Designing a minibinder against a Halomarina protein

The target was the halobacterial output domain-containing protein from Halomarina.

Target sequence: MSGDVEKMSHFRRFDEAASTAVVDAVASAEGVPPRRLEPLYDTIDPDALDALVTDDASVDVRFEYEWYTVRVHGEGRLELQSNVATTVTDTDPSAASD

Starting binder: GRVDAEALLRLRARAKAYPYVENPDGTAEPLDPRRYVTIRTPNPEFRFARAADPDDPDPRYPDILYSRNGGPWRVIPLRDDPAAALARIRELLQ

All structures and binding outcomes here were computed predictions, and none was measured.

The first candidate carried Ala7→Met in the binder's first helix, where alanine sat against the target's Ala48, Ala51 and Leu52. The swap made predicted binding much weaker. No reliable bound arrangement emerged, perhaps because methionine was too long for a spot where two helices met closely. The starting design remained the reference, the best so far and the basis for the next candidate.

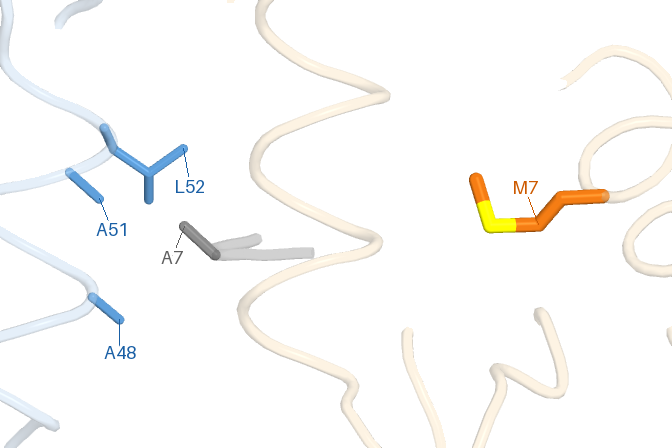
Ala7→Met is overlaid on the earlier pose beside target Ala48, Ala51 and Leu52, with the old side chain gray, the new one orange and target residues blue. These views use one predicted model apiece and draw its polar contacts as dashes; the text counts only contacts that most of the models share.

Next came Arg10→Tyr, a turn along that helix, where arginine leaned on the target's Ala48. Predicted affinity following the swap turned out far lower, and the binder could not be placed with confidence. A rigid, neutral ring may have suited this acidic part of the target less well than a flexible, positive side chain.

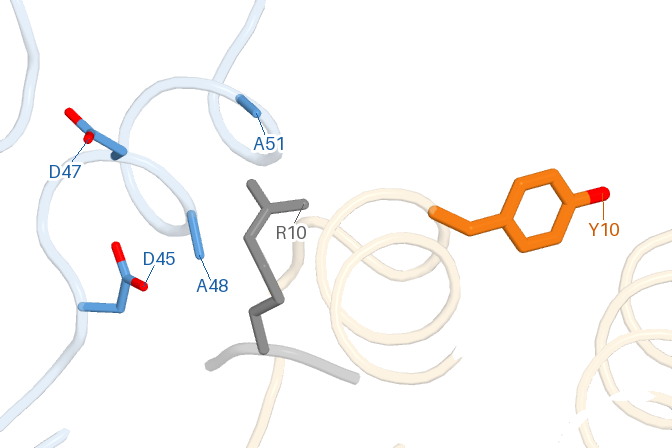
Arg10→Tyr is overlaid on the earlier pose beside target Asp45, Asp47, Ala48 and Ala51.

Ile39→Asn changed a binder strand residue that nestled against the target's Leu52 and Val61. With this swap, binding was predicted to be far poorer. There was no trustworthy complex to inspect, but a polar amide would plausibly pay for shedding water against those hydrocarbon side chains without gaining hydrogen bonds in return.

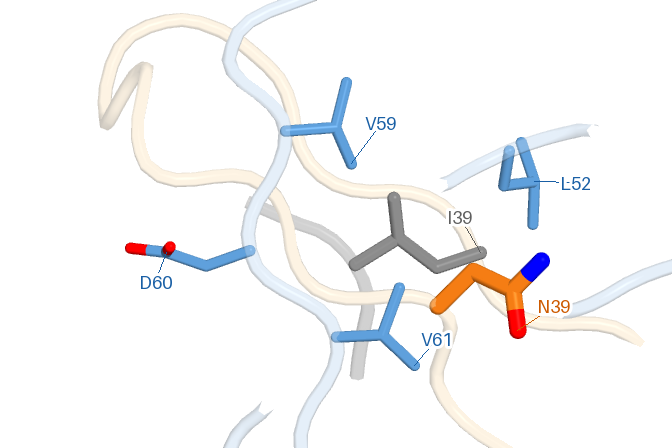
Ile39→Asn is overlaid on the earlier pose beside target Leu52, Val59, Asp60 and Val61.

Leu9→Val altered a residue in the binder's first helix that had no consistent contact with the target. The predicted outcome for engagement was a large loss, and the docking became uncertain. Contacts did not explain this, although valine, which branches close to the backbone, may have unsettled the helix.

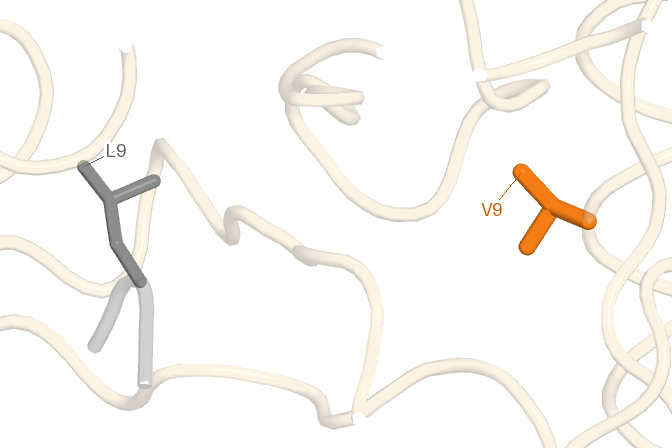
Leu9→Val is shown with no target residue near enough to draw.

Asp32→Asn and Asp55→Ala came together, both at binder loop positions without a lasting hold on the target. The pair made predicted binding stronger, and this candidate became the reference. Neither new residue made a steady contact, but the binder's Gly1 gained a backbone hydrogen bond with target Asp56, and its Arg35 formed a salt bridge with target Glu64. Removing two negative charges may have eased repulsion from an acidic target, though neither swap could be credited alone.

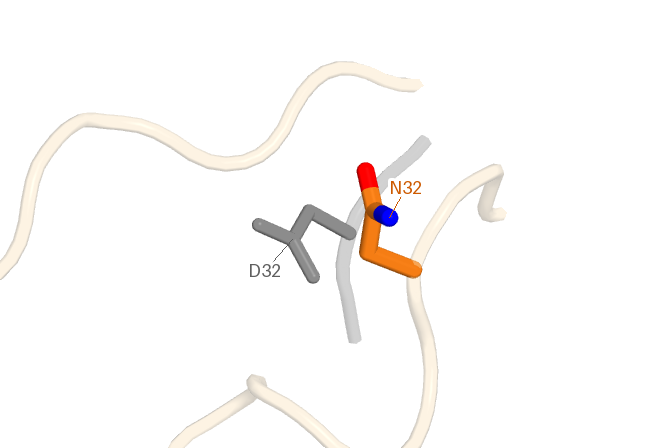
Asp32→Asn is shown with no target residue within drawing range.

Val3→Met lengthened a loop residue near the start of the binder that rested on the target's Val59. Computed affinity following the swap turned out far lower, with no dependable placement of the binder. Both side chains were hydrophobic, so the compact shape of valine probably mattered.

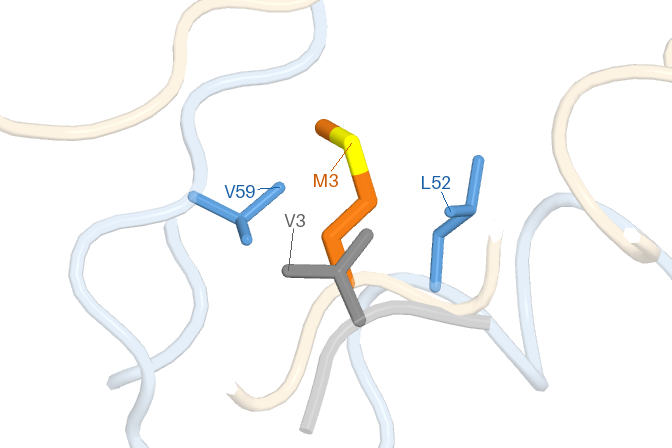
Val3→Met is shown with target Leu52 and Val59.

Ala13→Pro lay in the binder loop after the first helix, where alanine had no regular target partner. With proline there, binding was expected to be better, and the swap joined the reference. Pro13 only grazed the target's Thr43, but the binder's Arg14 now lay against target Thr43 and Ile44, and its Leu11 reached target Val61 while leaving Leu52. Hydrogen bonds from binder Pro33 and Thr38 to target Arg62 dropped away, though Thr38 kept its backbone pairing. Proline may have stiffened the loop in a shape that presented Arg14 to the target.

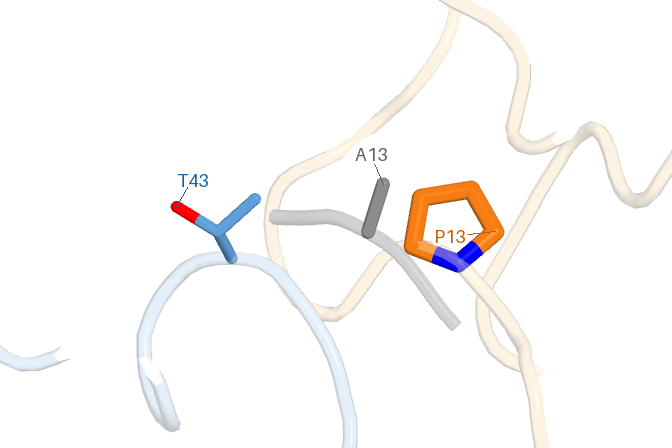
Ala13→Pro is shown with target Thr43.

Leu8→Ile moved a branch point in a binder helix residue that touched the target's Leu52. The modelled outcome for engagement was an improvement, and this swap was also carried forward. Ile8 kept that contact, while binder Leu11 regained target Leu52 and binder Ala7 lost target Ala51. The new shape seemed to adjust how the helix sat on the hydrophobic patch.

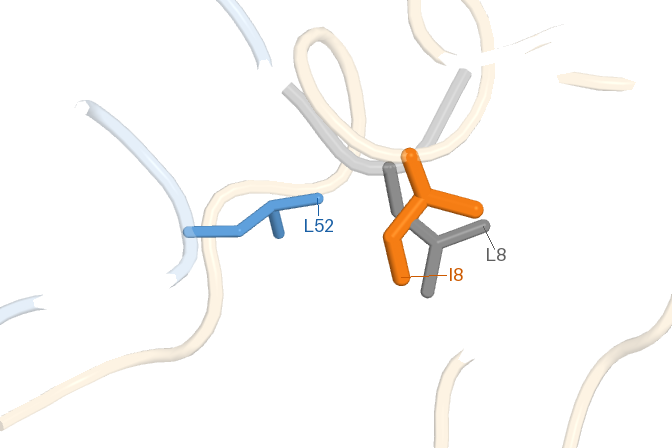
Leu8→Ile is shown with target Leu52.

Thr38→Phe changed a binder strand residue whose backbone was hydrogen bonded to that of the target's Arg62. The swap made predicted binding weaker, so the reference stood. The backbone bond survived and the ring added packing against Arg62, which left the loss unexplained by contacts. A large hydrophobic group may simply have been less suitable than threonine beside that charged side chain.

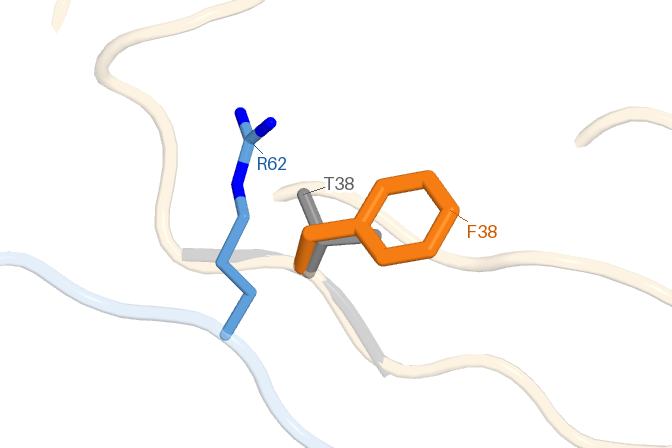
Thr38→Phe is shown with target Arg62.

Leu11→Val shortened a binder helix residue seated among the target's Ile44, Ala48, Leu49, Leu52 and Val61. Predicted affinity turned out much lower. Valine still met Ile44, Ala48 and Leu52 but fell short of Leu49 and Val61, and the binder's Ile8 lost target Leu52. Leucine's extra reach was probably needed to fill this hydrophobic hollow.

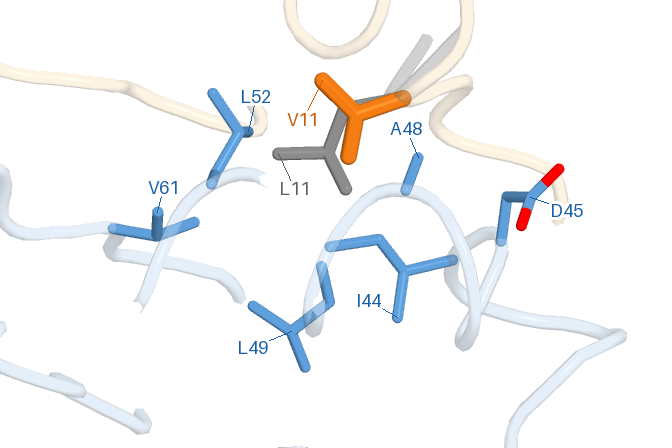
Leu11→Val is shown with target Ile44, Asp45, Ala48, Leu49, Leu52 and Val61.

Thr41→Asn replaced a binder loop residue that brushed the target's Ser58 and Val59. With this swap, binding was predicted to be much poorer. Asparagine kept only a faint touch on Val59. Elsewhere, the binder's Ile8 and Leu11 parted from target Leu52 and Val61, respectively, and its Arg10 lost a salt bridge to target Asp45 that the reference had by then acquired. These distant losses suggested a shift in how the whole binder sat.

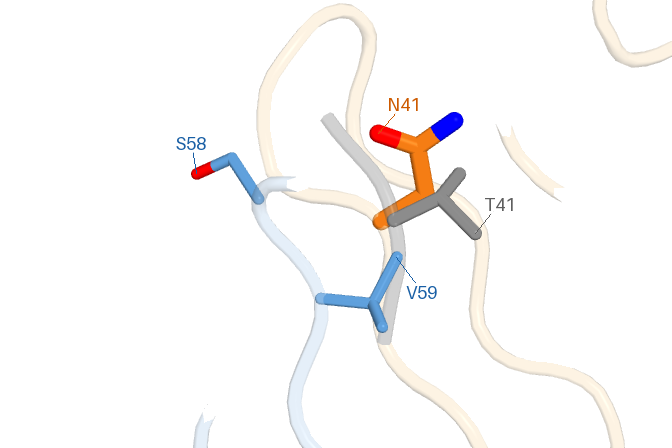
Thr41→Asn is shown with target Ser58 and Val59.

Another candidate combined Arg10→Val with Ile39→Leu. In the reference, the arginine paired with target Asp45 and lay on Ala48, while the isoleucine met target Leu52 and Val61. The computed outcome for engagement was a large loss, and no convincing complex formed. Valine could not supply the salt bridge, and leucine might have fitted the strand less well, but the two effects could not be separated.

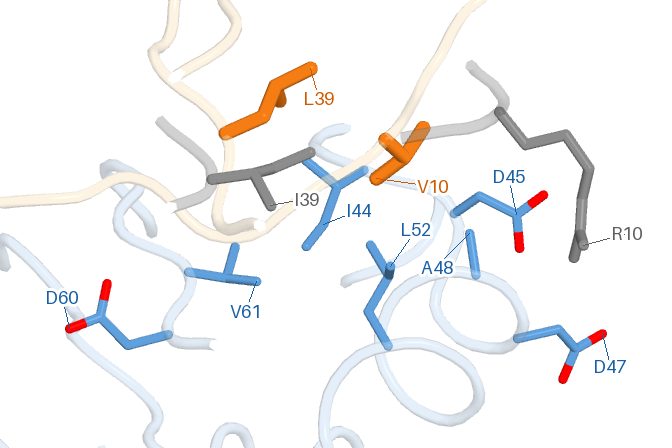
Arg10→Val and Ile39→Leu are overlaid on the earlier pose beside target residues including Asp45, Ala48, Leu52 and Val61.

Arg10→Lys and Thr41→Ser were also tried together, replacing the binder's partner for target Asp45 and Ala48 and its light contact with target Ser58 and Val59. The pair made predicted binding much weaker. Lysine only skimmed Asp45 and Ala48, serine held no steady contact, and binder Leu11 lost target Val61. Positive charge alone may not have replaced arginine's broad hydrogen-bonding tip, although losing threonine's methyl group could equally have been responsible.

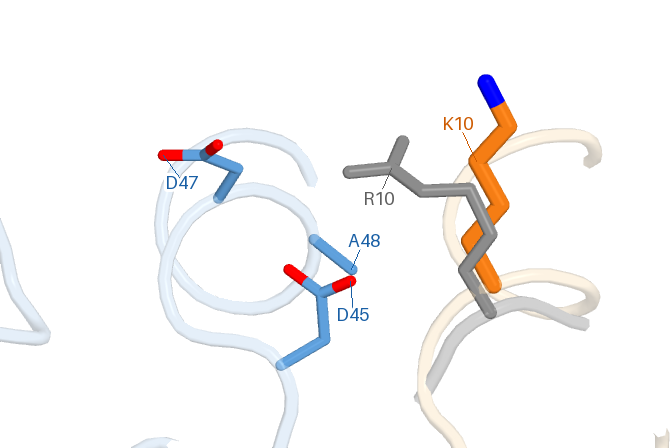
Arg10→Lys is shown with target Asp45, Asp47 and Ala48.

Ile8→Trp put an aromatic side chain where the binder's isoleucine met the target's Leu52. Modelled affinity following the swap turned out far lower. The binder had no well-defined position on the target, plausibly because the double ring was too bulky to fit between the helices.

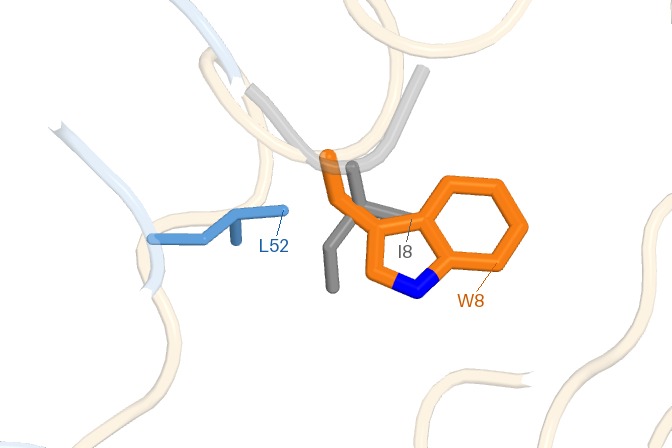
Ile8→Trp is shown with target Leu52.

Arg40→Gln neutralized a binder strand residue that lay against the target's Asp60, shared a backbone hydrogen bond with it, and sat near the target's positive Arg71. With glutamine there, binding was expected to be far poorer. The backbone bond remained, the like-charge pairing disappeared, and binder Thr38 gained a hydrogen bond to target Arg62, but the packing against Asp60 was gone. Arginine's contact with that acid, and its charge, apparently outweighed any repulsion from Arg71.

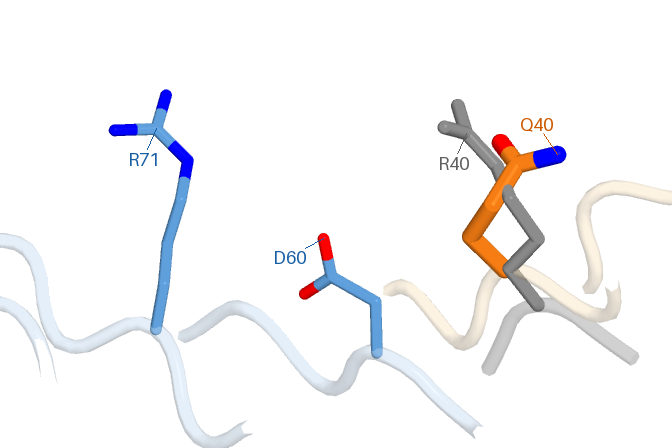
Arg40→Gln is shown with target Asp60 and Arg71.

Ala7→Leu and Ile8→Val changed neighbors in the binder helix, the first touching target Ala48 and Leu52 and the second touching Leu52. The predicted outcome for engagement was a large loss. Leu7 met target Ala51 and Leu52, while Val8 had no consistent partner. The binder's Arg35 also lost its packing and salt bridge with target Glu64, and its Ile39 lost target Val61. Extra bulk at position 7 may have displaced the helix, as suspected for methionine, but shortening position 8 could also have contributed.

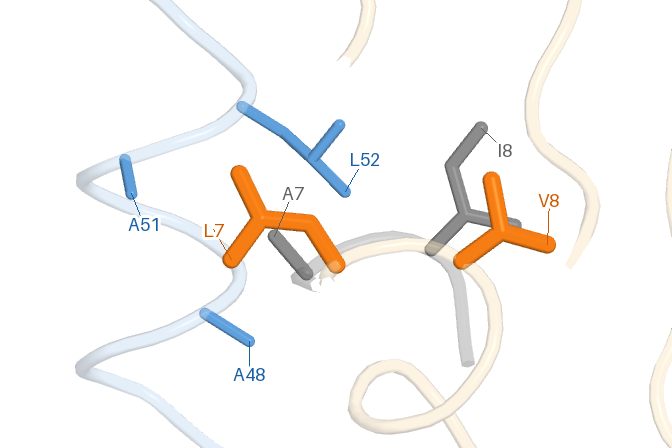
Ala7→Leu and Ile8→Val are shown with target Ala48, Ala51 and Leu52.

Val3→Leu was paired with Lys16→Asp, both in binder loops, where the valine rested on target Val59 and the lysine had no stable contact. Together they made predicted binding much weaker. Leucine only brushed target Leu52 and Val59, and aspartate found no steady partner. Binder Ile8 lost target Leu52, and binder Leu11 lost target Leu49 and Val61. A longer residue at position 3 may have disturbed the fit, or the added negative charge may have repelled the target.

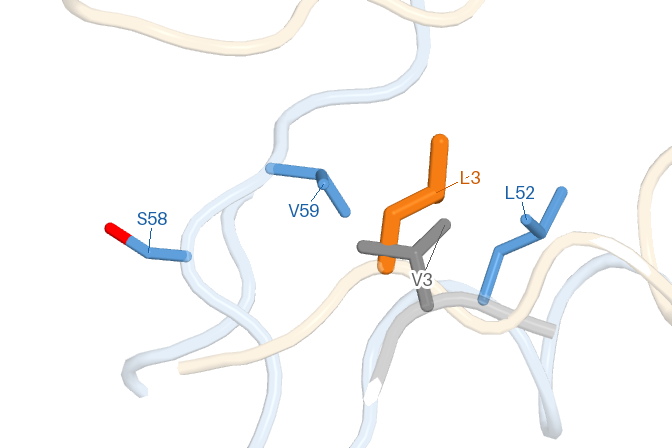
Val3→Leu is shown with target Leu52, Ser58 and Val59.

The best design overall was therefore the reference carrying Leu8→Ile, Ala13→Pro, Asp32→Asn and Asp55→Ala. It was predicted to bind far better than the starting design, with a confidently modelled interface.

Final binder: GRVDAEAILRLRPRAKAYPYVENPDGTAEPLNPRRYVTIRTPNPEFRFARAADPADPDPRYPDILYSRNGGPWRVIPLRDDPAAALARIRELLQ

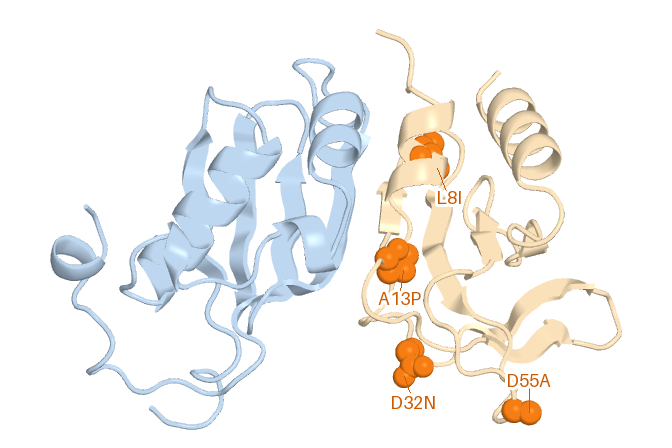
The whole final complex is shown with the target pale blue, the binder pale orange and the side chains that differ from the start as orange spheres.

So what did this target want from a binder? The predictions favored closely fitted hydrophobic side chains over the target's Ile44, Ala48, Leu49, Leu52, Val59 and Val61. On the binder, that meant a compact valine at 3, a small alanine at 7, isoleucines at 8 and 39, and the reach of leucine at 11. Alongside them, binder Thr38 and Arg40 paired their backbones with target Arg62 and Asp60, flanked by binder Val37 on target Phe63 and binder Pro42 on target Ser58.

Around that core, the predictions favored arginines at binder positions 10 and 14 for target Asp45, at 35 for Glu64 and at 40 for Asp60. Binder Arg14 also lay along the target from Tyr41 to Asp45, hydrogen bonding to Tyr41 and Thr43, perhaps helped by the proline before it. Fewer acidic residues in the binder's loops were favored too. The changes to avoid, by these predictions, were extra bulk at binder positions 3, 7, 8 and 38, a shorter side chain at 11, a polar one at 39, and the loss of arginine at 10 or 40. Even binder Leu9 and Thr41, with little or no target contact, fared better than the replacements tried.